The target was a putative zinc ribbon domain-containing protein from Enterobacterales.

Target sequence: MSQHEQFCQACGMPMSAPDAHSASDKYCAYCSDSNGNLKPWEEAVSGLANFLDSWQKVGPEEAQKRAKRYLTAMPAWAHKADE

Starting binder sequence: MVEEFKKAAKEAIEEVREKKLSPKERRKKAQEFMEENSEIIGKFSLKDFKIVILGILSIVAEDEDDDEVVEEFYKAA

Computed backbone of the complex, before any changes:
């Protein structure tokens, strides 16, 4: 029986959402590759920044700043706050 | 369920701002907040996910842009 997280450990997305389905029990389809492995940090930041800027409309520089702050509050990326 | 999340987030935002928690302490508070509310979050739709993002950003907000994020959260909440 596979272990199931309630939210994506990389981005916080609800794992019950249809678009979240992935090969991983820990990471959603947006945060993992076809093998269920976590994507590179730079790709995660860029993807979330684009999503944020589509509705917050703060510009790409601020969107990247917000994306990094948000992701370092997630379990998968907490170590990035020390870099 | 969304209303319960919003109330919990407002309380966490007020706590970190009132106590003037450091950036590291705010990130820890945000992590704890996600775990404390994990079952609620797990039942959210993708449109509700934006509220999660705004709530977490408001908890970890640190600089002159911080009030704008918090205001956006209260408008969305």
């Amino acid at each position: 029986m596979s272990q199931h997280e309630q939210f994506c450990q990389a981005c916080g997305m609800p794992m019950s959402a249809p678009d979240a389905h992935s090969a991983s029990d820990k990471y959603c389809a947006y945060c993992s590759d076809s093998n269920g492995n976590l994507k590179p940090w730079e790709e995660a930041v860029s993807g979330l920044a684009n999503f944020l800027d589509s509705w917050q409309k703060v510009g790409p520089e601020e969107a990247q700043k917000r994306a990094k702050r948000y992701l370092t509050a997630m379990p998968a990326w907490a170590h990035k706050a020390d870099e | 369920m969304v209303e319960e999340f919003k109330k919990a987030a407002k309380e966490a935002i007020e706590e970190v701002r009132e106590k003037k928690l450091s950036p590291k302490e705010r990130r820890k508070k945000a992590q704890e907040f996600m775990e404390e509310n994990s079952e609620i979050i797990g039942k959210f739709s993708l449109k509700d996910f934006k509220i999660v993002i705004l709530g977490i950003l408001s908890i970890v907000a640190e600089d002159e842009d911080d009030d704008e994020v918090v205001e956006e959260f209260y408008k969305a909440a």

All structures and changes in binding described here were computed, and none was checked by experiment.

## Design 1

Val52Trp + Glu72Tyr, in binder helices 3 and 4, left predicted binding unchanged. Both original residues had only grazed the target. Trp52 packed against and hydrogen-bonded to target Tyr70, while Tyr72 lay against target Trp55 and Gln56 and bonded to the Trp55 backbone. These added contacts brought no evident benefit, and the starting sequence remained the working design.

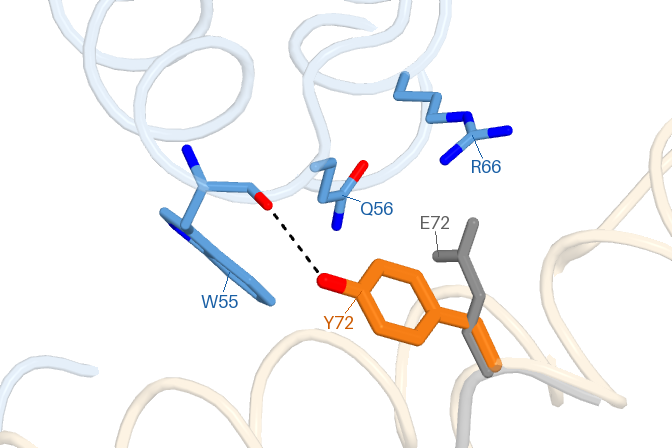
Glu72Tyr is shown with the old side chain in gray, the new one in orange, and target Trp55, Gln56 and Arg66 in blue. These views use one predicted model apiece and draw its polar contacts as dashes; the text follows the consensus of the predictions, so the two can differ.

## Design 2

With Glu35Tyr in helix 2, predicted affinity stayed about the same. The glutamate had scarcely reached the target, whereas the tyrosine rested on target Phe7 and Pro75 and hydrogen-bonded to Gln9. Binder Ile41 lost its own contact with Phe7, so one interaction may simply have replaced another. The mutation was dropped.

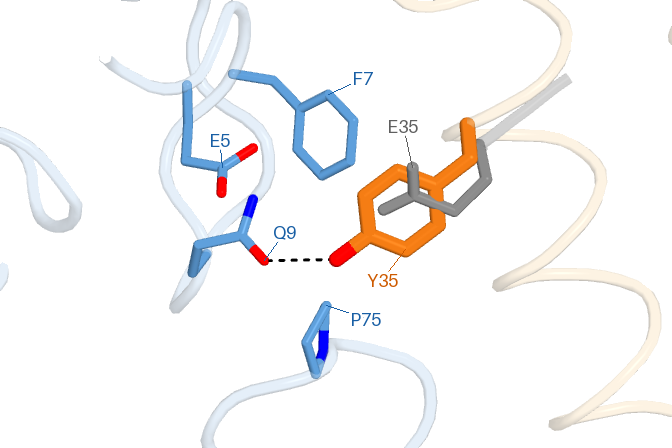
Glu35Tyr is shown beside target Glu5, Phe7, Gln9 and Pro75.

## Design 3

Lys50Glu + Glu72Met, in helices 3 and 4, improved predicted binding and gave a new working design. Glu50 kept the lysine's contact with target Trp55 but not with Phe51. Met72 packed against target Gln56, which the glutamate had only brushed. Nearby, binder Ile53 reached target Trp55, and binder Glu68 formed a salt bridge with target Arg66. A flexible, uncharged methionine plausibly suited this surface, although neither mutation was made alone here.

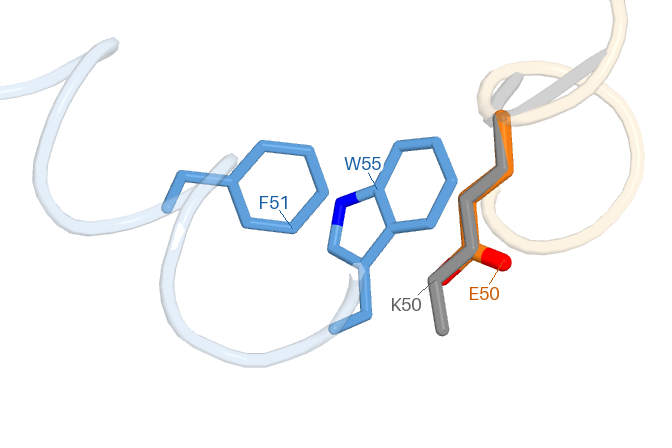
Lys50Glu appears with target Phe51 and Trp55.

## Design 4

The modelled interaction got weaker with Gly42Ala + Glu50Val, and the pair was discarded. Gly42, late in helix 2, had made a backbone hydrogen bond to target Ser16 that alanine did not retain. Val50 touched target Phe51 as well as Trp55, but binder Phe44 parted from target Pro14, and binder Ile53 from Trp55. Looser contact with the target loop carrying Pro14 and Ser16 may have contributed.

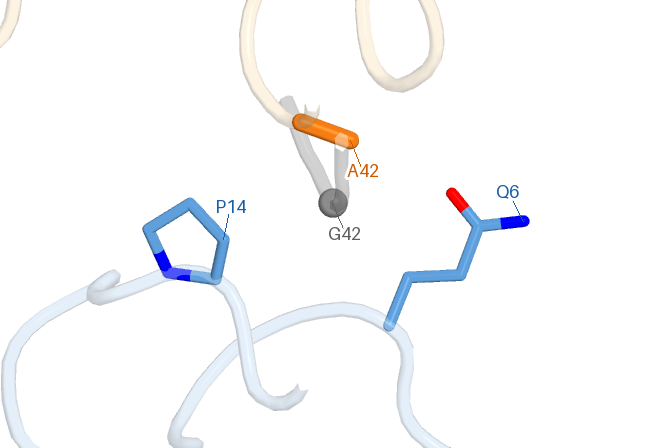
Gly42Ala is drawn near target Gln6 and Pro14.

## Design 5

Glu39Ala made no appreciable difference to predicted affinity and was not kept. Both residues at this helix 2 position only skimmed target Gln6, suggesting that the carboxylate had contributed little to recognition.

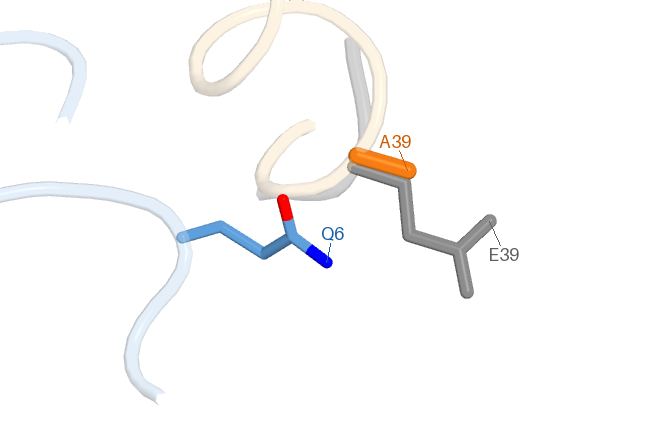
Glu39Ala is shown with target Gln6.

## Design 6

Phe49Ala + Leu57His, both in helix 3, sharply reduced predicted binding, and the working design stood. Phe49 had covered the target loop from Cys11 to Pro14, but alanine reached only Met13 and Pro14. His57 retained the leucine's contacts with target Arg66 and Tyr70, adding Leu52 and a hydrogen bond to Gln56. Binder Ile53, however, lost target Leu52 and Trp55. Removing a ring from the loop and placing a polar group among hydrophobic residues could each have been costly, despite new contacts elsewhere.

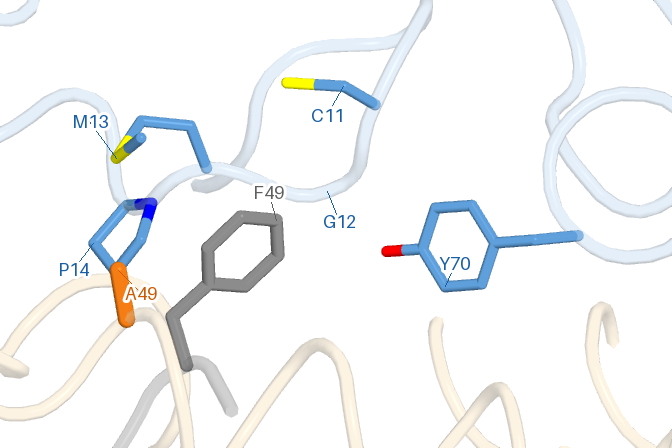
Phe49Ala appears with target Cys11, Gly12, Met13, Pro14 and Tyr70.

## Design 7

Predicted affinity was higher with Gln31Arg + Leu46Ser, and both mutations entered the working design. In helix 2, Gln31 had made only glancing contact, while the longer arginine lay against target Ala73 and hydrogen-bonded to the backbone of Thr72. In helix 3, serine gave up most of the leucine's packing against target Met13 and Asp19. The gain may have come from the new hydrogen bond, from removing a greasy group beside a carboxylate, or from both.

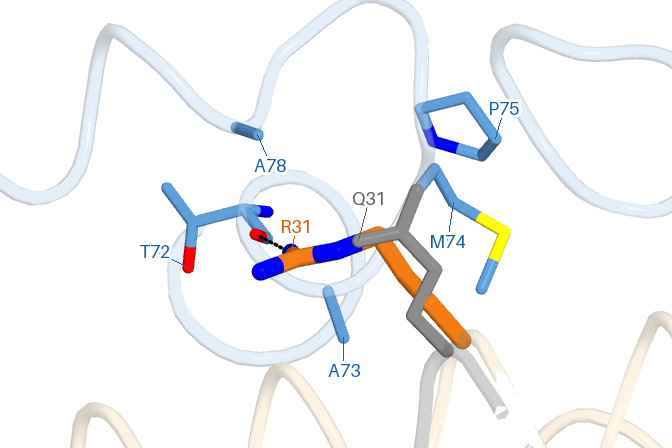
Gln31Arg is shown beside target Thr72, Ala73, Met74, Pro75 and Ala78.

## Design 8

The reversion Glu50Lys left the modelled interaction about as strong as before, so Glu50 stayed. Lysine regained target Phe51 alongside Trp55, while binder Ile53 lost its contact with Trp55. The sign of the charge appeared to matter little here, which pointed toward Met72 as the source of the gain in design 3.

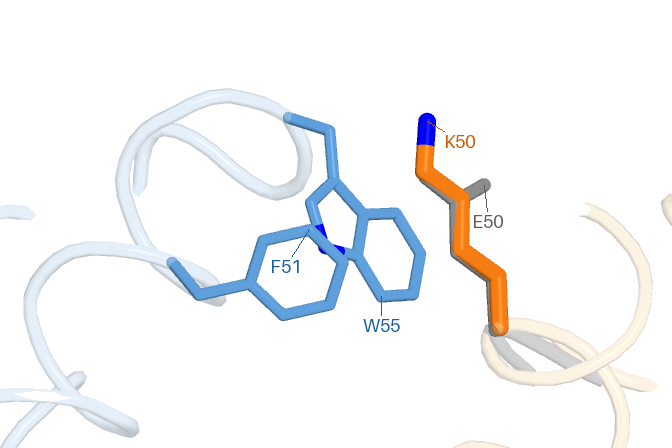
Glu50Lys is drawn with target Phe51 and Trp55.

## Design 9

Predicted binding was unchanged by Gly42Asn + Glu68Gln, and neither was adopted. Asn42 preserved the backbone hydrogen bond to target Ser16, bonded further to that residue and touched Gln6. In helix 4, Gln68 replaced the salt bridge to target Arg66 with a hydrogen bond. Packing along helix 2 also shifted, with binder Met34 losing target Met74. Gains and losses may have cancelled, and glycine did not appear essential at position 42.

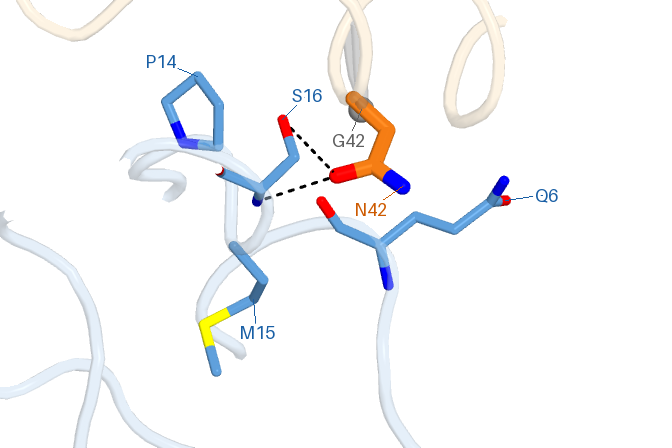
Gly42Asn appears beside target Gln6, Pro14, Met15 and Ser16.

## Design 10

Glu50Trp lowered predicted affinity and was set aside. Like the glutamate, the tryptophan packed only against target Trp55, while binder Phe49 lost target Phe51 and binder Ile53 lost Trp55. The latter loss had been harmless in design 8, so the bulky ring may have done its damage by unsettling other packing, such as that of Phe49.

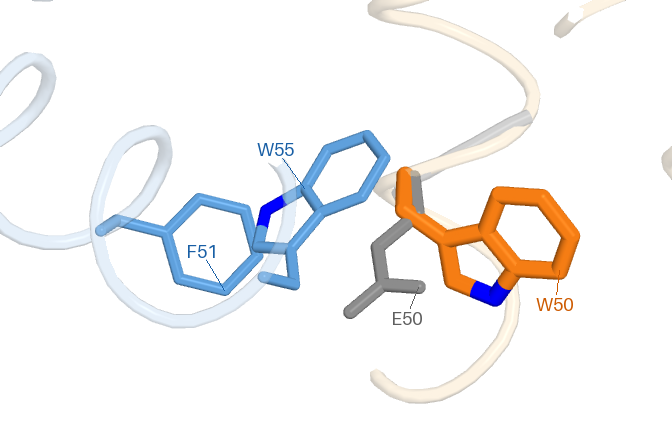
Glu50Trp is shown with target Phe51 and Trp55.

## Design 11

With Lys43Ser + Leu54Tyr, the modelled interaction got weaker, and the working design was retained. Serine gave up the lysine's faint contact from helix 2 to target Ser16. In helix 3, Tyr54 kept the leucine's contact with target Trp55 and added Leu52. These contacts did not readily explain the decline.

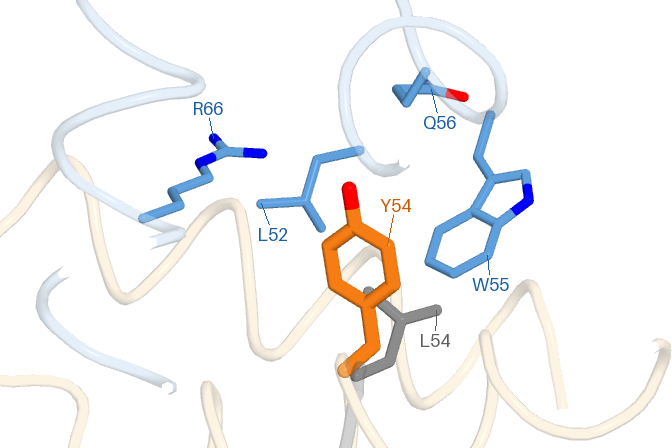
Leu54Tyr is drawn among target Leu52, Trp55, Gln56 and Arg66.

## Design 12

Glu50Phe + Ile56Trp gave a far lower predicted affinity and went no further. Phe50 lay against target Phe51 as well as Trp55. Ile56, in helix 3, had spanned target Tyr70 and Met74, but tryptophan held only Tyr70. Binder Arg31 also lost its bond to target Thr72, and binder Phe44 left target Pro14. Such scattered losses suggested that the larger rings had disturbed how the binder sat on the target.

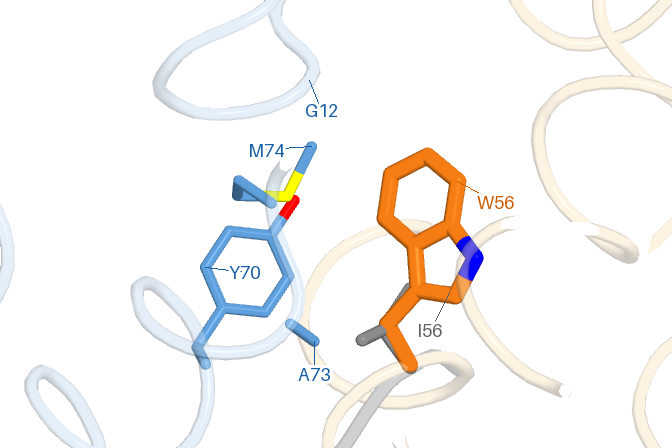
Ile56Trp appears with target Gly12, Tyr70, Ala73 and Met74.

## Design 13

The modelled interaction got stronger with Phe49His, which joined the working design. Histidine surrendered the phenylalanine's contacts with target Gly12 and Phe51, but still packed against Cys11, Met13 and Pro14, and it hydrogen-bonded to the backbone of Cys11 and Met13. Loops often expose unpaired backbone groups, and the imidazole probably satisfied these while preserving much of the cover that a ring provides.

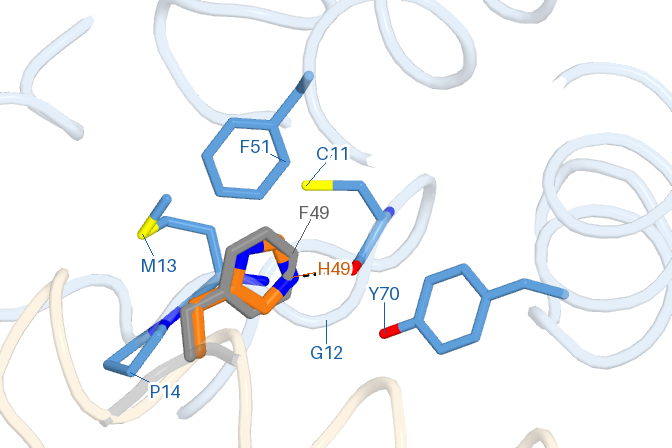
Phe49His is shown with target Cys11 through Pro14, Phe51 and Tyr70.

## Design 14

Glu50Lys, now beside binder His49, again left predicted binding unchanged. Lysine added target Phe51 to the glutamate's contact with Trp55, with no evident benefit. Glu50 was kept, although either long, charged residue seemed acceptable.

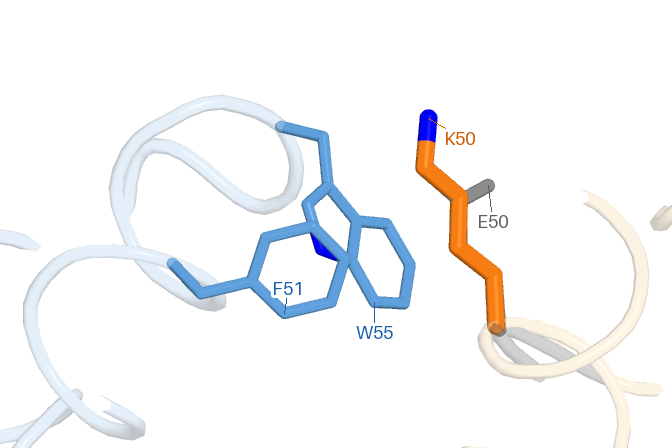
Glu50Lys appears next to target Phe51 and Trp55.

## Design 15

Two binder loop mutations, Phe44Leu + Asp65Glu, reduced predicted binding and were rejected. Leu44 still touched target Pro14, and Glu65 formed a salt bridge with target Lys65 where the aspartate had lacked a stable partner. Aromatic rings stack well on proline, so leucine may have been a poorer match, with the new ion pair too weak to compensate.

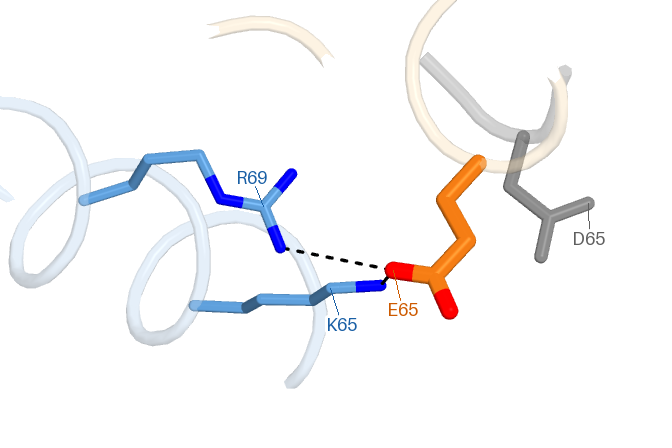
Asp65Glu is drawn with target Lys65 and Arg69.

## Design 16

Predicted affinity was lower after Ile56Val + Met72Gln, so neither was carried forward. Valine reached the same target residues as isoleucine, Tyr70 and Met74, but offered less hydrophobic surface. Gln72 made only fleeting contact with target Gln56, where methionine had packed, and the salt bridge from binder Glu68 to target Arg66 disappeared. Either mutation could have been responsible.

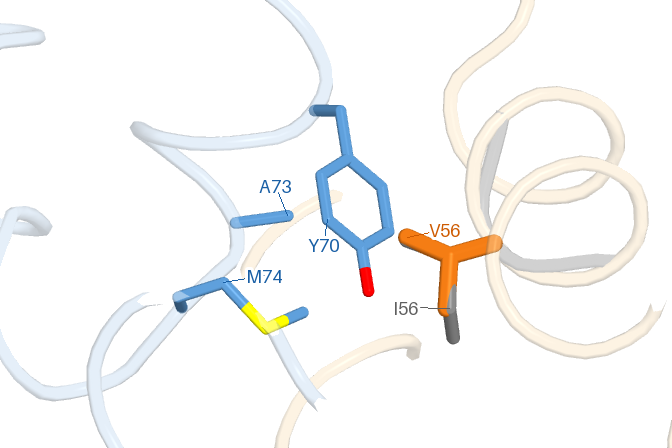
Ile56Val is shown beside target Tyr70, Ala73 and Met74.

## Design 17

Ser46Phe + Asp66Glu weakened the modelled interaction and was not retained. In the working design, Ser46 by now rested on target Met13 and hydrogen-bonded to Asp19. Phenylalanine traded that bond for added packing against target Tyr30 and Phe51. In the binder loop, Glu66 lost the aspartate's salt bridge to target Arg69. The lost polar pairings may have outweighed both the packing and the new contacts made by binder His49 and Asp65.

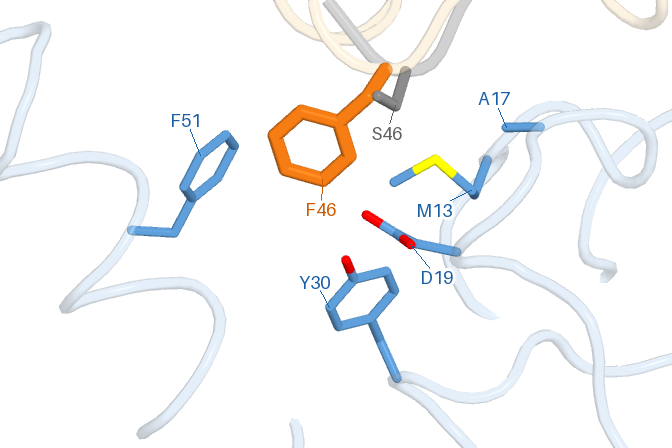
Ser46Phe appears with target Met13, Ala17, Asp19, Tyr30 and Phe51.

## The final design

Design 13 was the best overall. It carried Gln31Arg + Leu46Ser + Phe49His + Lys50Glu + Glu72Met, and its predicted affinity was far higher than that of the starting binder.

Final binder sequence: MVEEFKKAAKEAIEEVREKKLSPKERRKKAREFMEENSEIIGKFSSKDHEIVILGILSIVAEDEDDDEVVEMFYKAA

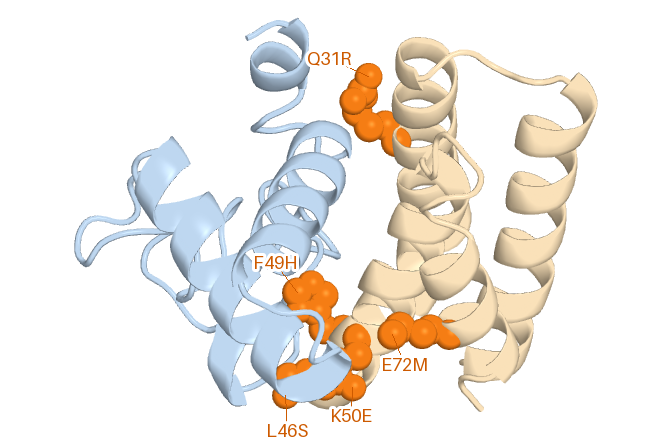
The final complex is shown with the target in pale blue, the binder in pale orange and the side chains that differ from the start as orange spheres.

## What the predictions favored

At the centre of the interface, the predictions favored medium-sized aliphatic side chains on binder helix 3. Ile53, Leu54, Ile56 and Leu57 together covered target Phe51, Leu52, Trp55, Tyr70 and Met74. Every design that altered one of them had lower predicted affinity, although each also carried a second mutation.

Along the target stretch from Cys11 to Asp19, the models preferred packing combined with hydrogen bonds. The clearest case was a polar ring at binder position 49, supported by an aromatic Phe44 on target Pro14, a backbone bond from position 42 to target Ser16, and a small, polar Ser46 beside target Asp19.

Around these regions, binder Met34, Ser38 and Ile41 covered target Phe7, the long Arg31 reached the backbone of target Thr72, and the nonpolar Met72 lay on target Gln56. The binder's acidic Asp66 and Glu68 paired with target Arg69 and Arg66, respectively.

The predictions accepted either glutamate or lysine at binder position 50 but argued against tryptophan there and, less directly, against phenylalanine or valine. They also discouraged trading established polar pairs for bulk, since larger side chains often added contacts without improving predicted binding.